Nanobody variants against a Sulfolobales clan AA aspartic protease

The starting design is a nanobody (VHH) that sits across a loop and a neighbouring strand of its target, a clan AA aspartic protease from Sulfolobales. All structures and binding effects described here are computed, not measured.

Target sequence: MNSLECFNINEKPMLHVKVTDLKNSVEIDALVDTGFSGWLLLNYEIYKKLNSLELPITRKYRGIIGNVEVYVARANIIIGNLNVDAFIESSPYVEMNLIGREILKRLNICFYRMNKICIM

Starting design: EVQLVESGGGLVQPGGSLTLSCAASGSTSSIRSMAWYRQAPGKKRELVAGIHSIGNTEYMDSVKGRFTISRDNAKNSVYLQMNSLRAEDTAVYYCAALAGRNPDPPVVYWGQGTLVTVSS

This is the structural model for those sequences.
Amino acid sequence: MNSLECFNINEKPMLHVKVTDLKNSVEIDALVDTGFSGWLLLNYEIYKKLNSLELPITRKYRGIIGNVEVYVARANIIIGNLNVDAFIESSPYVEMNLIGREILKRLNICFYRMNKICIM
Amino acid sequence: EVQLVESGGGLVQPGGSLTLSCAASGSTSSIRSMAWYRQAPGKKRELVAGIHSIGNTEYMDSVKGRFTISRDNAKNSVYLQMNSLRAEDTAVYYCAALAGRNPDPPVVYWGQGTLVTVSS
Repeated sequence: MNSLECFNINEKPMLHVKVTDLKNSVEIDALVDTGFSGWLLLNYEIYKKLNSLELPITRKYRGIIGNVEVYVARANIIIGNLNVDAFIESSPYVEMNLIGREILKRLNICFYRMNKICIM
Repeated sequence: EVQLVESGGGLVQPGGSLTLSCAASGSTSSIRSMAWYRQAPGKKRELVAGIHSIGNTEYMDSVKGRFTISRDNAKNSVYLQMNSLRAEDTAVYYCAALAGRNPDPPVVYWGQGTLVTVSS
């Protein structure tokens, strides 16, 4: 049974994420974004440090101004007690870290009046 | 800016083998990876196998152990060796090249496709 971990929400529901590829490991804070259908979208400068397993594919996501097409790489992701082989995604103009639904569906997440986020 | 020409498709019996070839020309220095996709009638185009310029490969689950992607840098070509072919492998196979340079977003170039028919 994994323990429940809770964090205060100041402005945005952020979770601490450890990302590891073949060469590097980086710890970042990423926004929980139920509107993002992908995996882990990363700031491009961070992505470039972690893309040793970049795939021969892209993914495309619909945004407000049009489609955003991203590079994709395999990486290991740790969030709390979750440890999964996953994907990281980015393109040169991405400046934020977002946790998308492919990762979120592997977590039990609760929001308490947007003051606290808890994961298990 | 990148042109792709596929060849090697044809009719084959179940359990047989084929080799698909894809030659790239034009601005080939911008290519990060090359891949084979396939599209069966009434289905969406799906990744079959890909190879990144740094050597990483990726395969869809149903072809692992049967298909092998390889590259010949001198000829700017990639190959798909397809063994133990099944009726479900019948599709038009498309070569794709993922190109991109910082700060440009990714661009995918497509060939015209080559038909593979596996007939029992």

Numbering is sequential along each chain and follows no antibody scheme; residues belong to the binder unless marked as the target's. In CDR1, R32 forms a salt bridge with target E54 and lies against target Y71, while S33 rests on target P56. In CDR2, H52 hydrogen-bonds to target E54, N56 hydrogen-bonds to the backbone of target S52, and E58 pairs with target R74. Framework L47 touches target I57, and L98 and P106 of CDR3 cover the area around target T58 and Y71. Each trial mutates the current lead, initially this design, and is compared with it.

1. In the R32I/A35R variant, predicted recognition of the target is poorer. R32I removes the charge that pairs with target E54, while A35R puts a long, charged side chain where CDR1 only grazes target P56. The variant has no reliable modelled pose, and the two effects cannot be separated. The starting design remains the current lead.

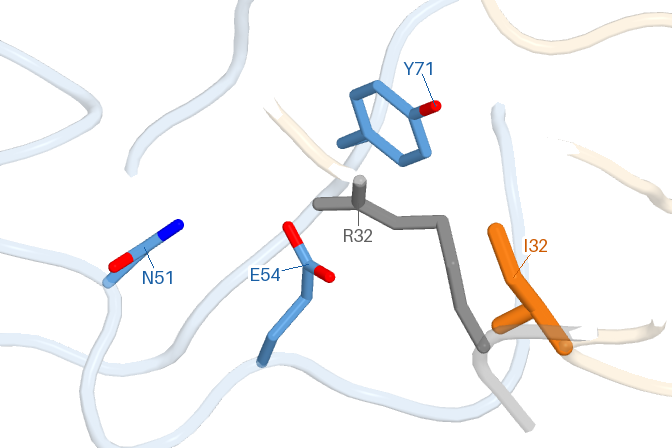
R32I, with the old side chain in gray, the new one in orange, and target N51, E54 and Y71 in blue. Here and below, any dashes link polar atoms that lie close in one sampled model; some don't hold up in repeat predictions, and the text doesn't count them.

2. The verdict on N102D is greatly improved predicted binding. In CDR3, N102 only brushes target Y44, K48 and P92. The aspartate lies against target Y44, hydrogen-bonds to it and forms a salt bridge with target K48, so adding charge without bulk appears to suit this helix. Elsewhere, Y37 gains a hydrogen bond to the backbone of target P56, H52 loses its bond to target E54, and N56 leaves target L53. This variant becomes the current lead.

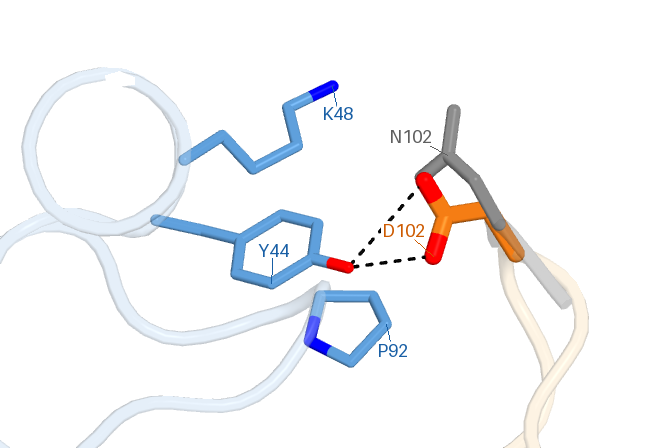
N102D beside target Y44, K48 and P92.

3. With N56D, predicted affinity stays about where it was. The CDR2 asparagine hydrogen-bonds to the backbone of target S52, whereas aspartate makes only faint contact with target S52 and L53. That bond seems to contribute little, and the mutation is not kept.

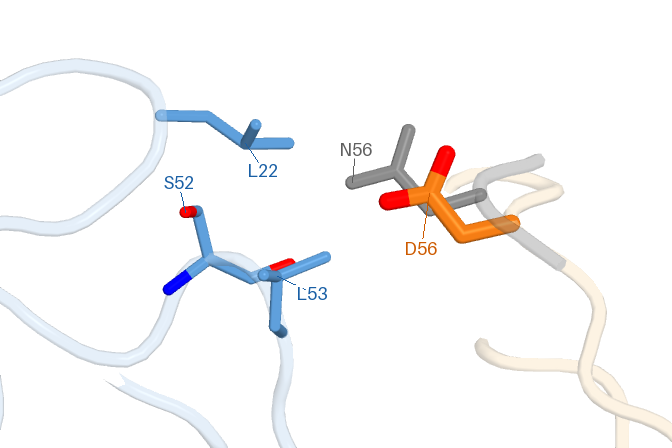
N56D with target L22, S52 and L53.

4. Against the current lead, S33F is predicted to bind far worse. The small CDR1 serine rests on target P56, and the phenylalanine variant cannot be placed with confidence. A plausible reading is that the ring is too large for so close an approach to the loop. S33 stays.

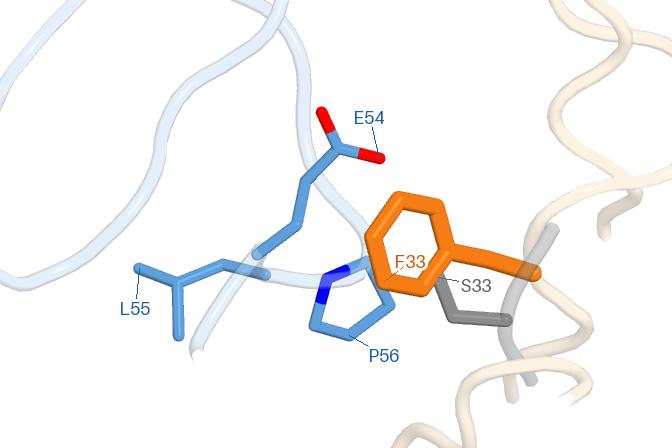
S33F next to target E54, L55 and P56.

5. In the P106L variant, modelled recognition is much poorer. This CDR3 proline nestles against target T58, E69, V70 and Y71. Leucine is also nonpolar, yet yields no dependable pose, which suggests that the compact ring or its restraint on the backbone matters more than hydrophobicity alone. The mutation is dropped.

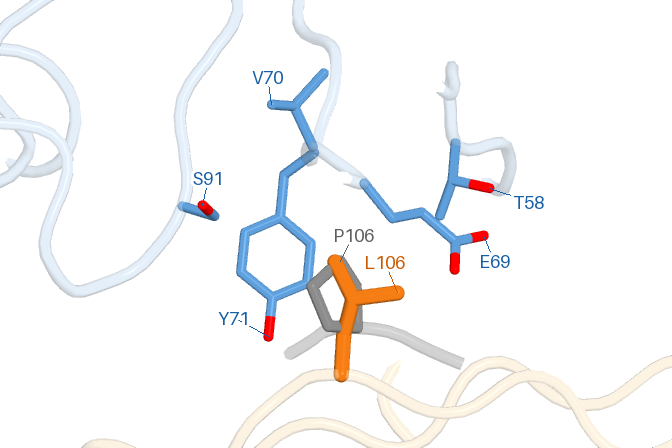
P106L among target T58, E69, V70, Y71 and S91.

6. The computed verdict on P106K is sharply reduced binding. Lysine could in principle pair with target E69, but no convincing pose emerges. As with leucine, a longer and more flexible side chain probably cannot reproduce the fit of proline against the strand. The current lead stands.

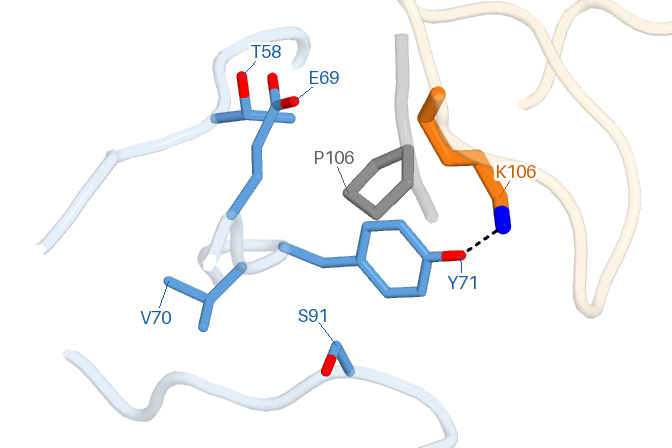
P106K among target T58, E69, V70, Y71 and S91.

7. With R32V, expected affinity falls steeply. Arginine offers both a charge for target E54 and a long side chain to lay against target Y71; valine has neither, and the pose becomes uncertain. This single mutation shows that the position is sensitive by itself, though it does not clear A35R in trial 1. R32 is retained.

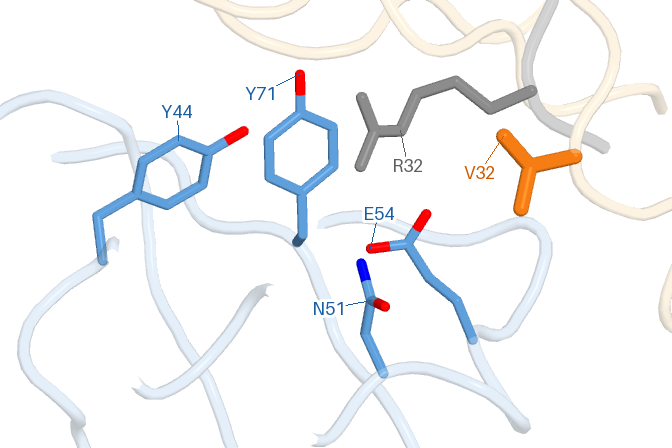
R32V with target Y44, N51, E54 and Y71.

8. Relative to the current lead, D102V is predicted to be a far weaker binder. A valine side chain can neither hydrogen-bond to target Y44 nor pair with target K48, and the variant has no reliable placement. Together with trial 2, this points to a preference for a polar, ideally acidic, residue facing the helix. D102 stays.

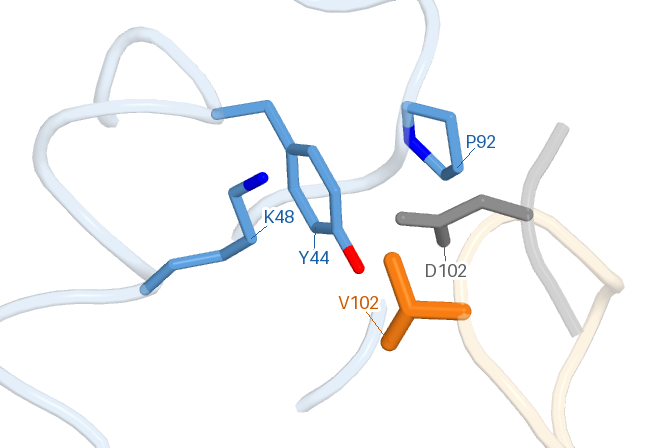
D102V beside target Y44, K48 and P92.

9. In the P103D/V108T variant, predicted recognition is better. P103 only skims target P92, whereas D103 forms a salt bridge with target K48, despite lying near the like charge of target E45. Further along CDR3, threonine trades valine's packing on target I57 and T58 for light contact with target T58 and E69. H52 regains its bond to target E54, N56 returns to target L53 and E58 meets target P56, while A35, Y37 and L98 lose contacts with that proline. The new salt bridge may explain the gain, but neither mutation is tested alone. Both enter the current lead.

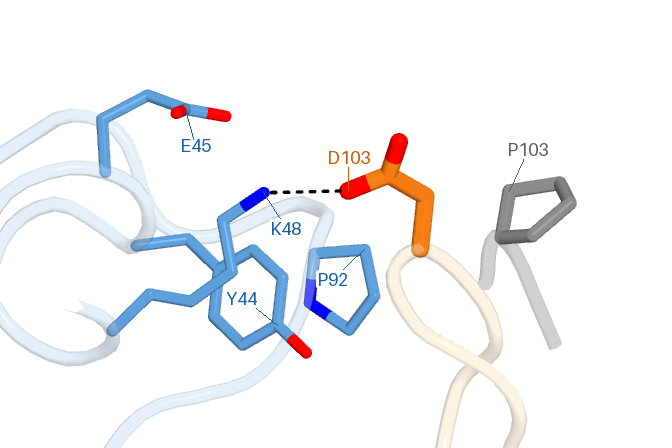
P103D with target Y44, E45, K48 and P92.

10. The verdict on N56R/P105I is reduced binding in the model. R56 still lies against target L53 but lacks the hydrogen bond to the backbone of target S52, and H52 loses its bond to target E54. In CDR3, isoleucine covers target P92 and Y93 as proline does. Since N56D gives up the target S52 bond at little cost, the H52 change or lost proline rigidity may matter more. Neither mutation is kept.

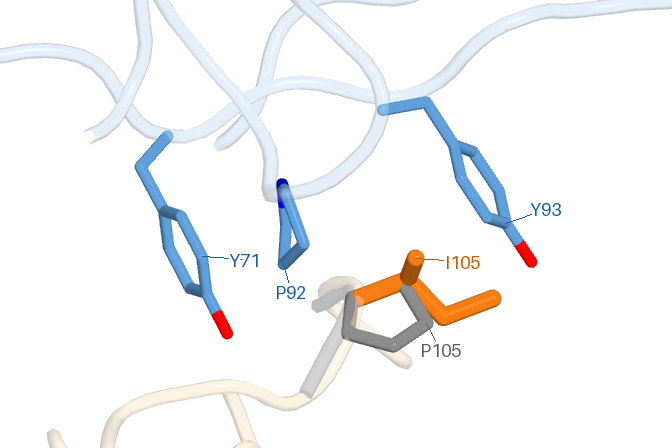
P105I near target Y71, P92 and Y93.

11. With R32D/S33F, computed affinity drops a long way. Aspartate puts a negative charge where arginine pairs with target E54, and phenylalanine again adds bulk beside target P56. No trustworthy pose results. Each position has already proved sensitive alone, so both may contribute, and the pair is set aside.

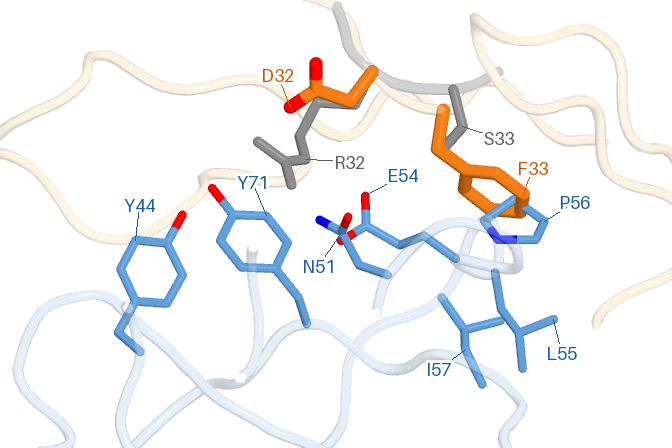
R32D/S33F laid onto the earlier design's pose, with target residues including E54, P56 and Y71.

12. Compared with the current lead, I51M/R101P is predicted to bind worse. Position 51 in CDR2 hardly reaches target P56 with either side chain. In CDR3, R101 grazes target Y44 and Y71, while proline makes no consistent contact. Such marginal contacts do not explain the loss. The current lead is unchanged.

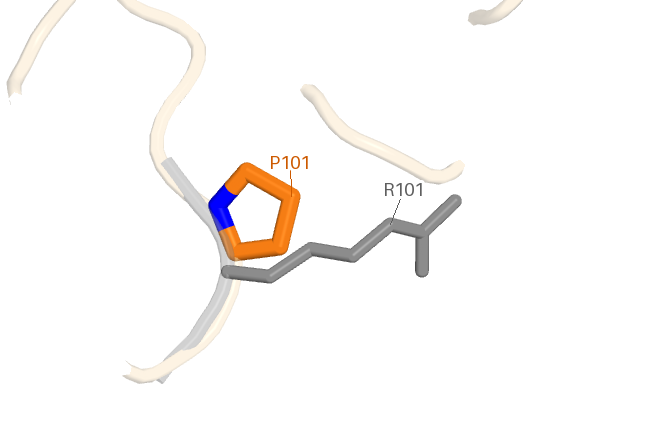
R101P, with no target residue close enough to be drawn.

13. In the P106Q variant, predicted recognition is far poorer. Glutamine hydrogen-bonds to the backbone of target E69 and still touches target Y71, but gives up the packing on target T58, E69 and V70. Nearby, the salt bridge to target K48 passes from D103 to D102, whose backbone bond to target Y44 is lost. Proline thus seems both to fit the strand and to position CDR3, consistent with the leucine and lysine results. P106 stays.

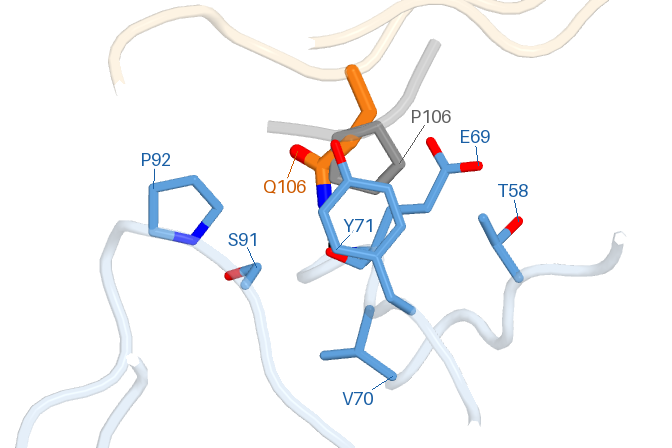
P106Q among target T58, E69, V70, Y71, S91 and P92.

14. The modelled verdict on L98D is severely reduced binding. This CDR3 leucine sits against target T58, and the aspartate variant finds no dependable pose. The likely cost is lost nonpolar contact, combined with a charge that is hard to bury beside the loop. L98 is retained.

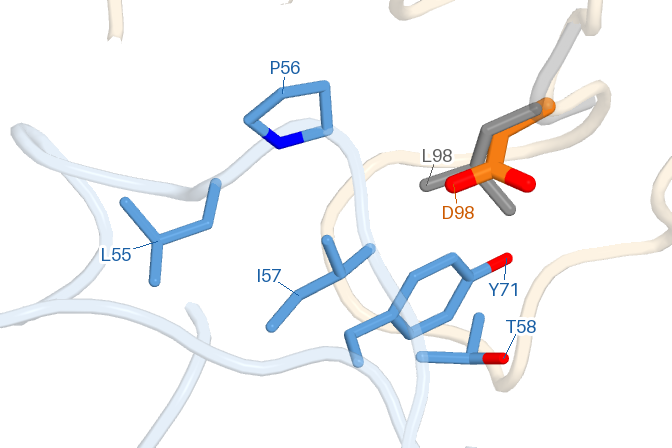
L98D laid onto the earlier design's pose, with target L55, P56, I57, T58 and Y71.

15. With S33F, now on a lead carrying P103D/V108T, predicted affinity again falls sharply. This time a pose is available: the ring lies on target P56 and I57, and R32 gains a hydrogen bond to target Y71. However, N56 comes away from target L53 and P105 from target P92. The added bulk may buy local contact at the expense of the overall fit. The mutation is not kept.

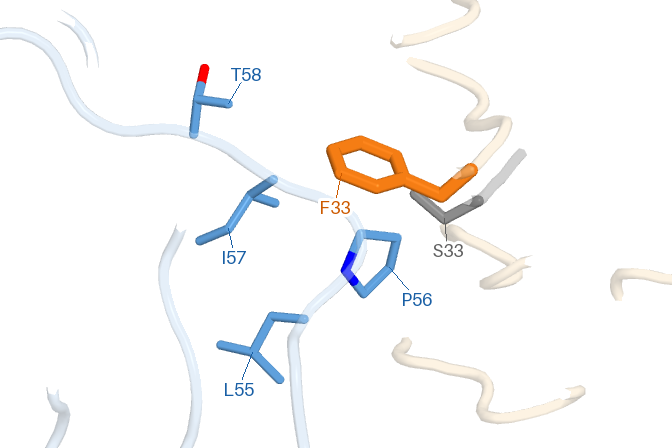
S33F beside target L55, P56, I57 and T58.

16. Set against the current lead, R32K/H52N is expected to bind far worse. Lysine preserves the salt bridge with target E54 and the contact with target Y71, but N52 scarcely reaches target E54, losing histidine's hydrogen bond and packing. L98 gains contact with target P56, and N56 leaves target L53. The contacts point toward H52N, although lysine may also be an imperfect substitute for arginine. Both mutations are dropped.

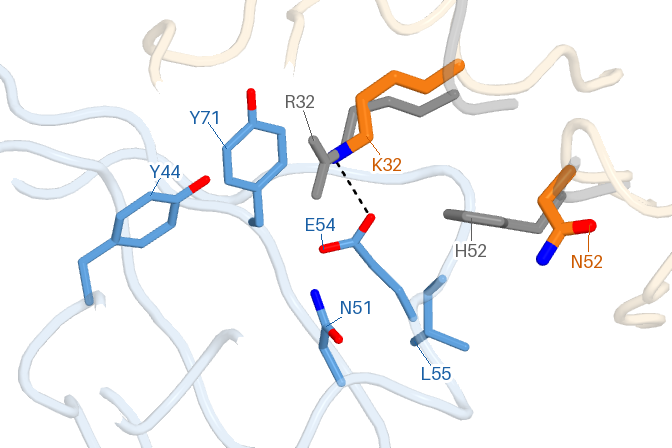
R32K/H52N with target Y44, N51, E54, L55 and Y71.

17. In the G100V variant, computed recognition is much poorer. Valine presses against target Y71, which glycine only brushes, but D102 loses its backbone bond to target Y44 and N56 its contact with target L53. Glycine probably provides the clearance or backbone freedom that CDR3 needs to meet the helix. G100 stays.

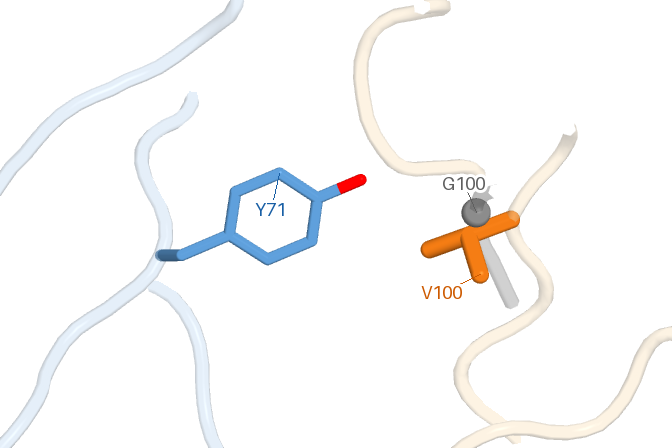
G100V next to target Y71.

18. The verdict on I54R is improved predicted binding. The CDR2 isoleucine simply rests on target S52, whereas arginine hydrogen-bonds to both the backbone and the side chain of target N51. A long hydrogen-bond donor seems a better match for this polar end of the loop. A35, L47 and L98 also gain contact with target P56, while N56 leaves target L53. This variant becomes the current lead.

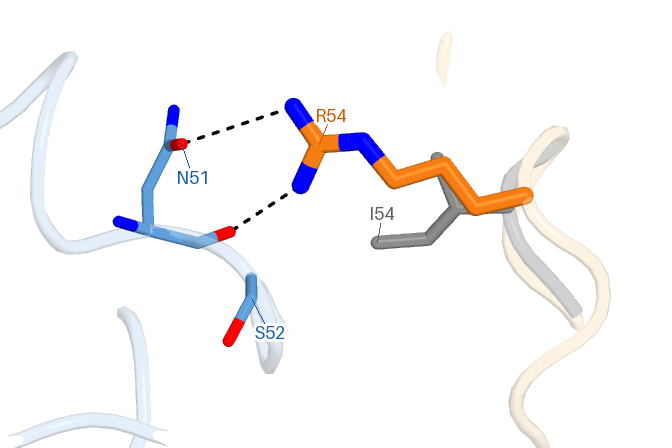
I54R beside target N51 and S52.

The best design of the series is I54R/N102D/P103D/V108T. It is predicted to bind far better than the starting design, and its interface is modelled with confidence.

Final design: EVQLVESGGGLVQPGGSLTLSCAASGSTSSIRSMAWYRQAPGKKRELVAGIHSRGNTEYMDSVKGRFTISRDNAKNSVYLQMNSLRAEDTAVYYCAALAGRDDDPPVTYWGQGTLVTVSS

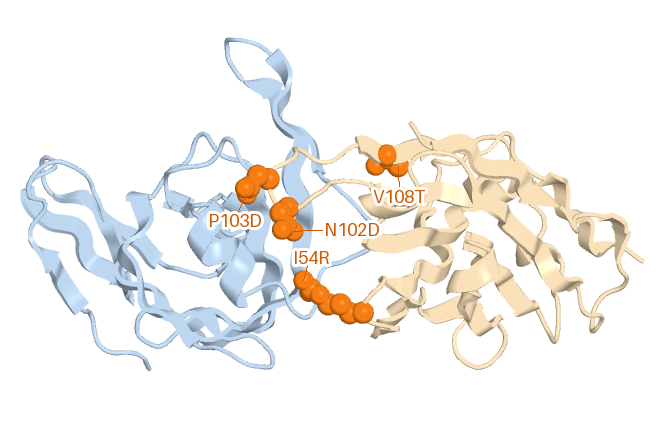
The whole final complex, with the target in pale blue, the binder in pale orange and the side chains that differ from the start as orange spheres.

The predictions favor a binder that engages the target's loop, strand and helix together. Along the loop, they favor arginine at 32 and histidine at 52 for target E54, and a long donor such as arginine at 54 for target N51. Target P56 is best met by small S33 and nonpolar L98, supported by A35, Y37 and L47, while E58 pairs with target R74 nearby. Against the strand around target Y71, the preference is for proline at 106 and glycine at 100.

Facing the helix, the predictions favor an acidic CDR3. In the final model, D102 bonds to target Y44 through its backbone and D103 holds the salt bridge to target K48, although the benefit of D103 is seen only together with T108.

The changes to avoid are loss of the positive charge at 32, bulk at 33 or 100, an acid at 98, a nonpolar residue at 102, and replacement of P106. Position 56 tolerates aspartate without benefit. A new local contact is not enough: S33F, G100V and P106Q each add one, yet each disturbs contacts elsewhere and is predicted to bind far worse.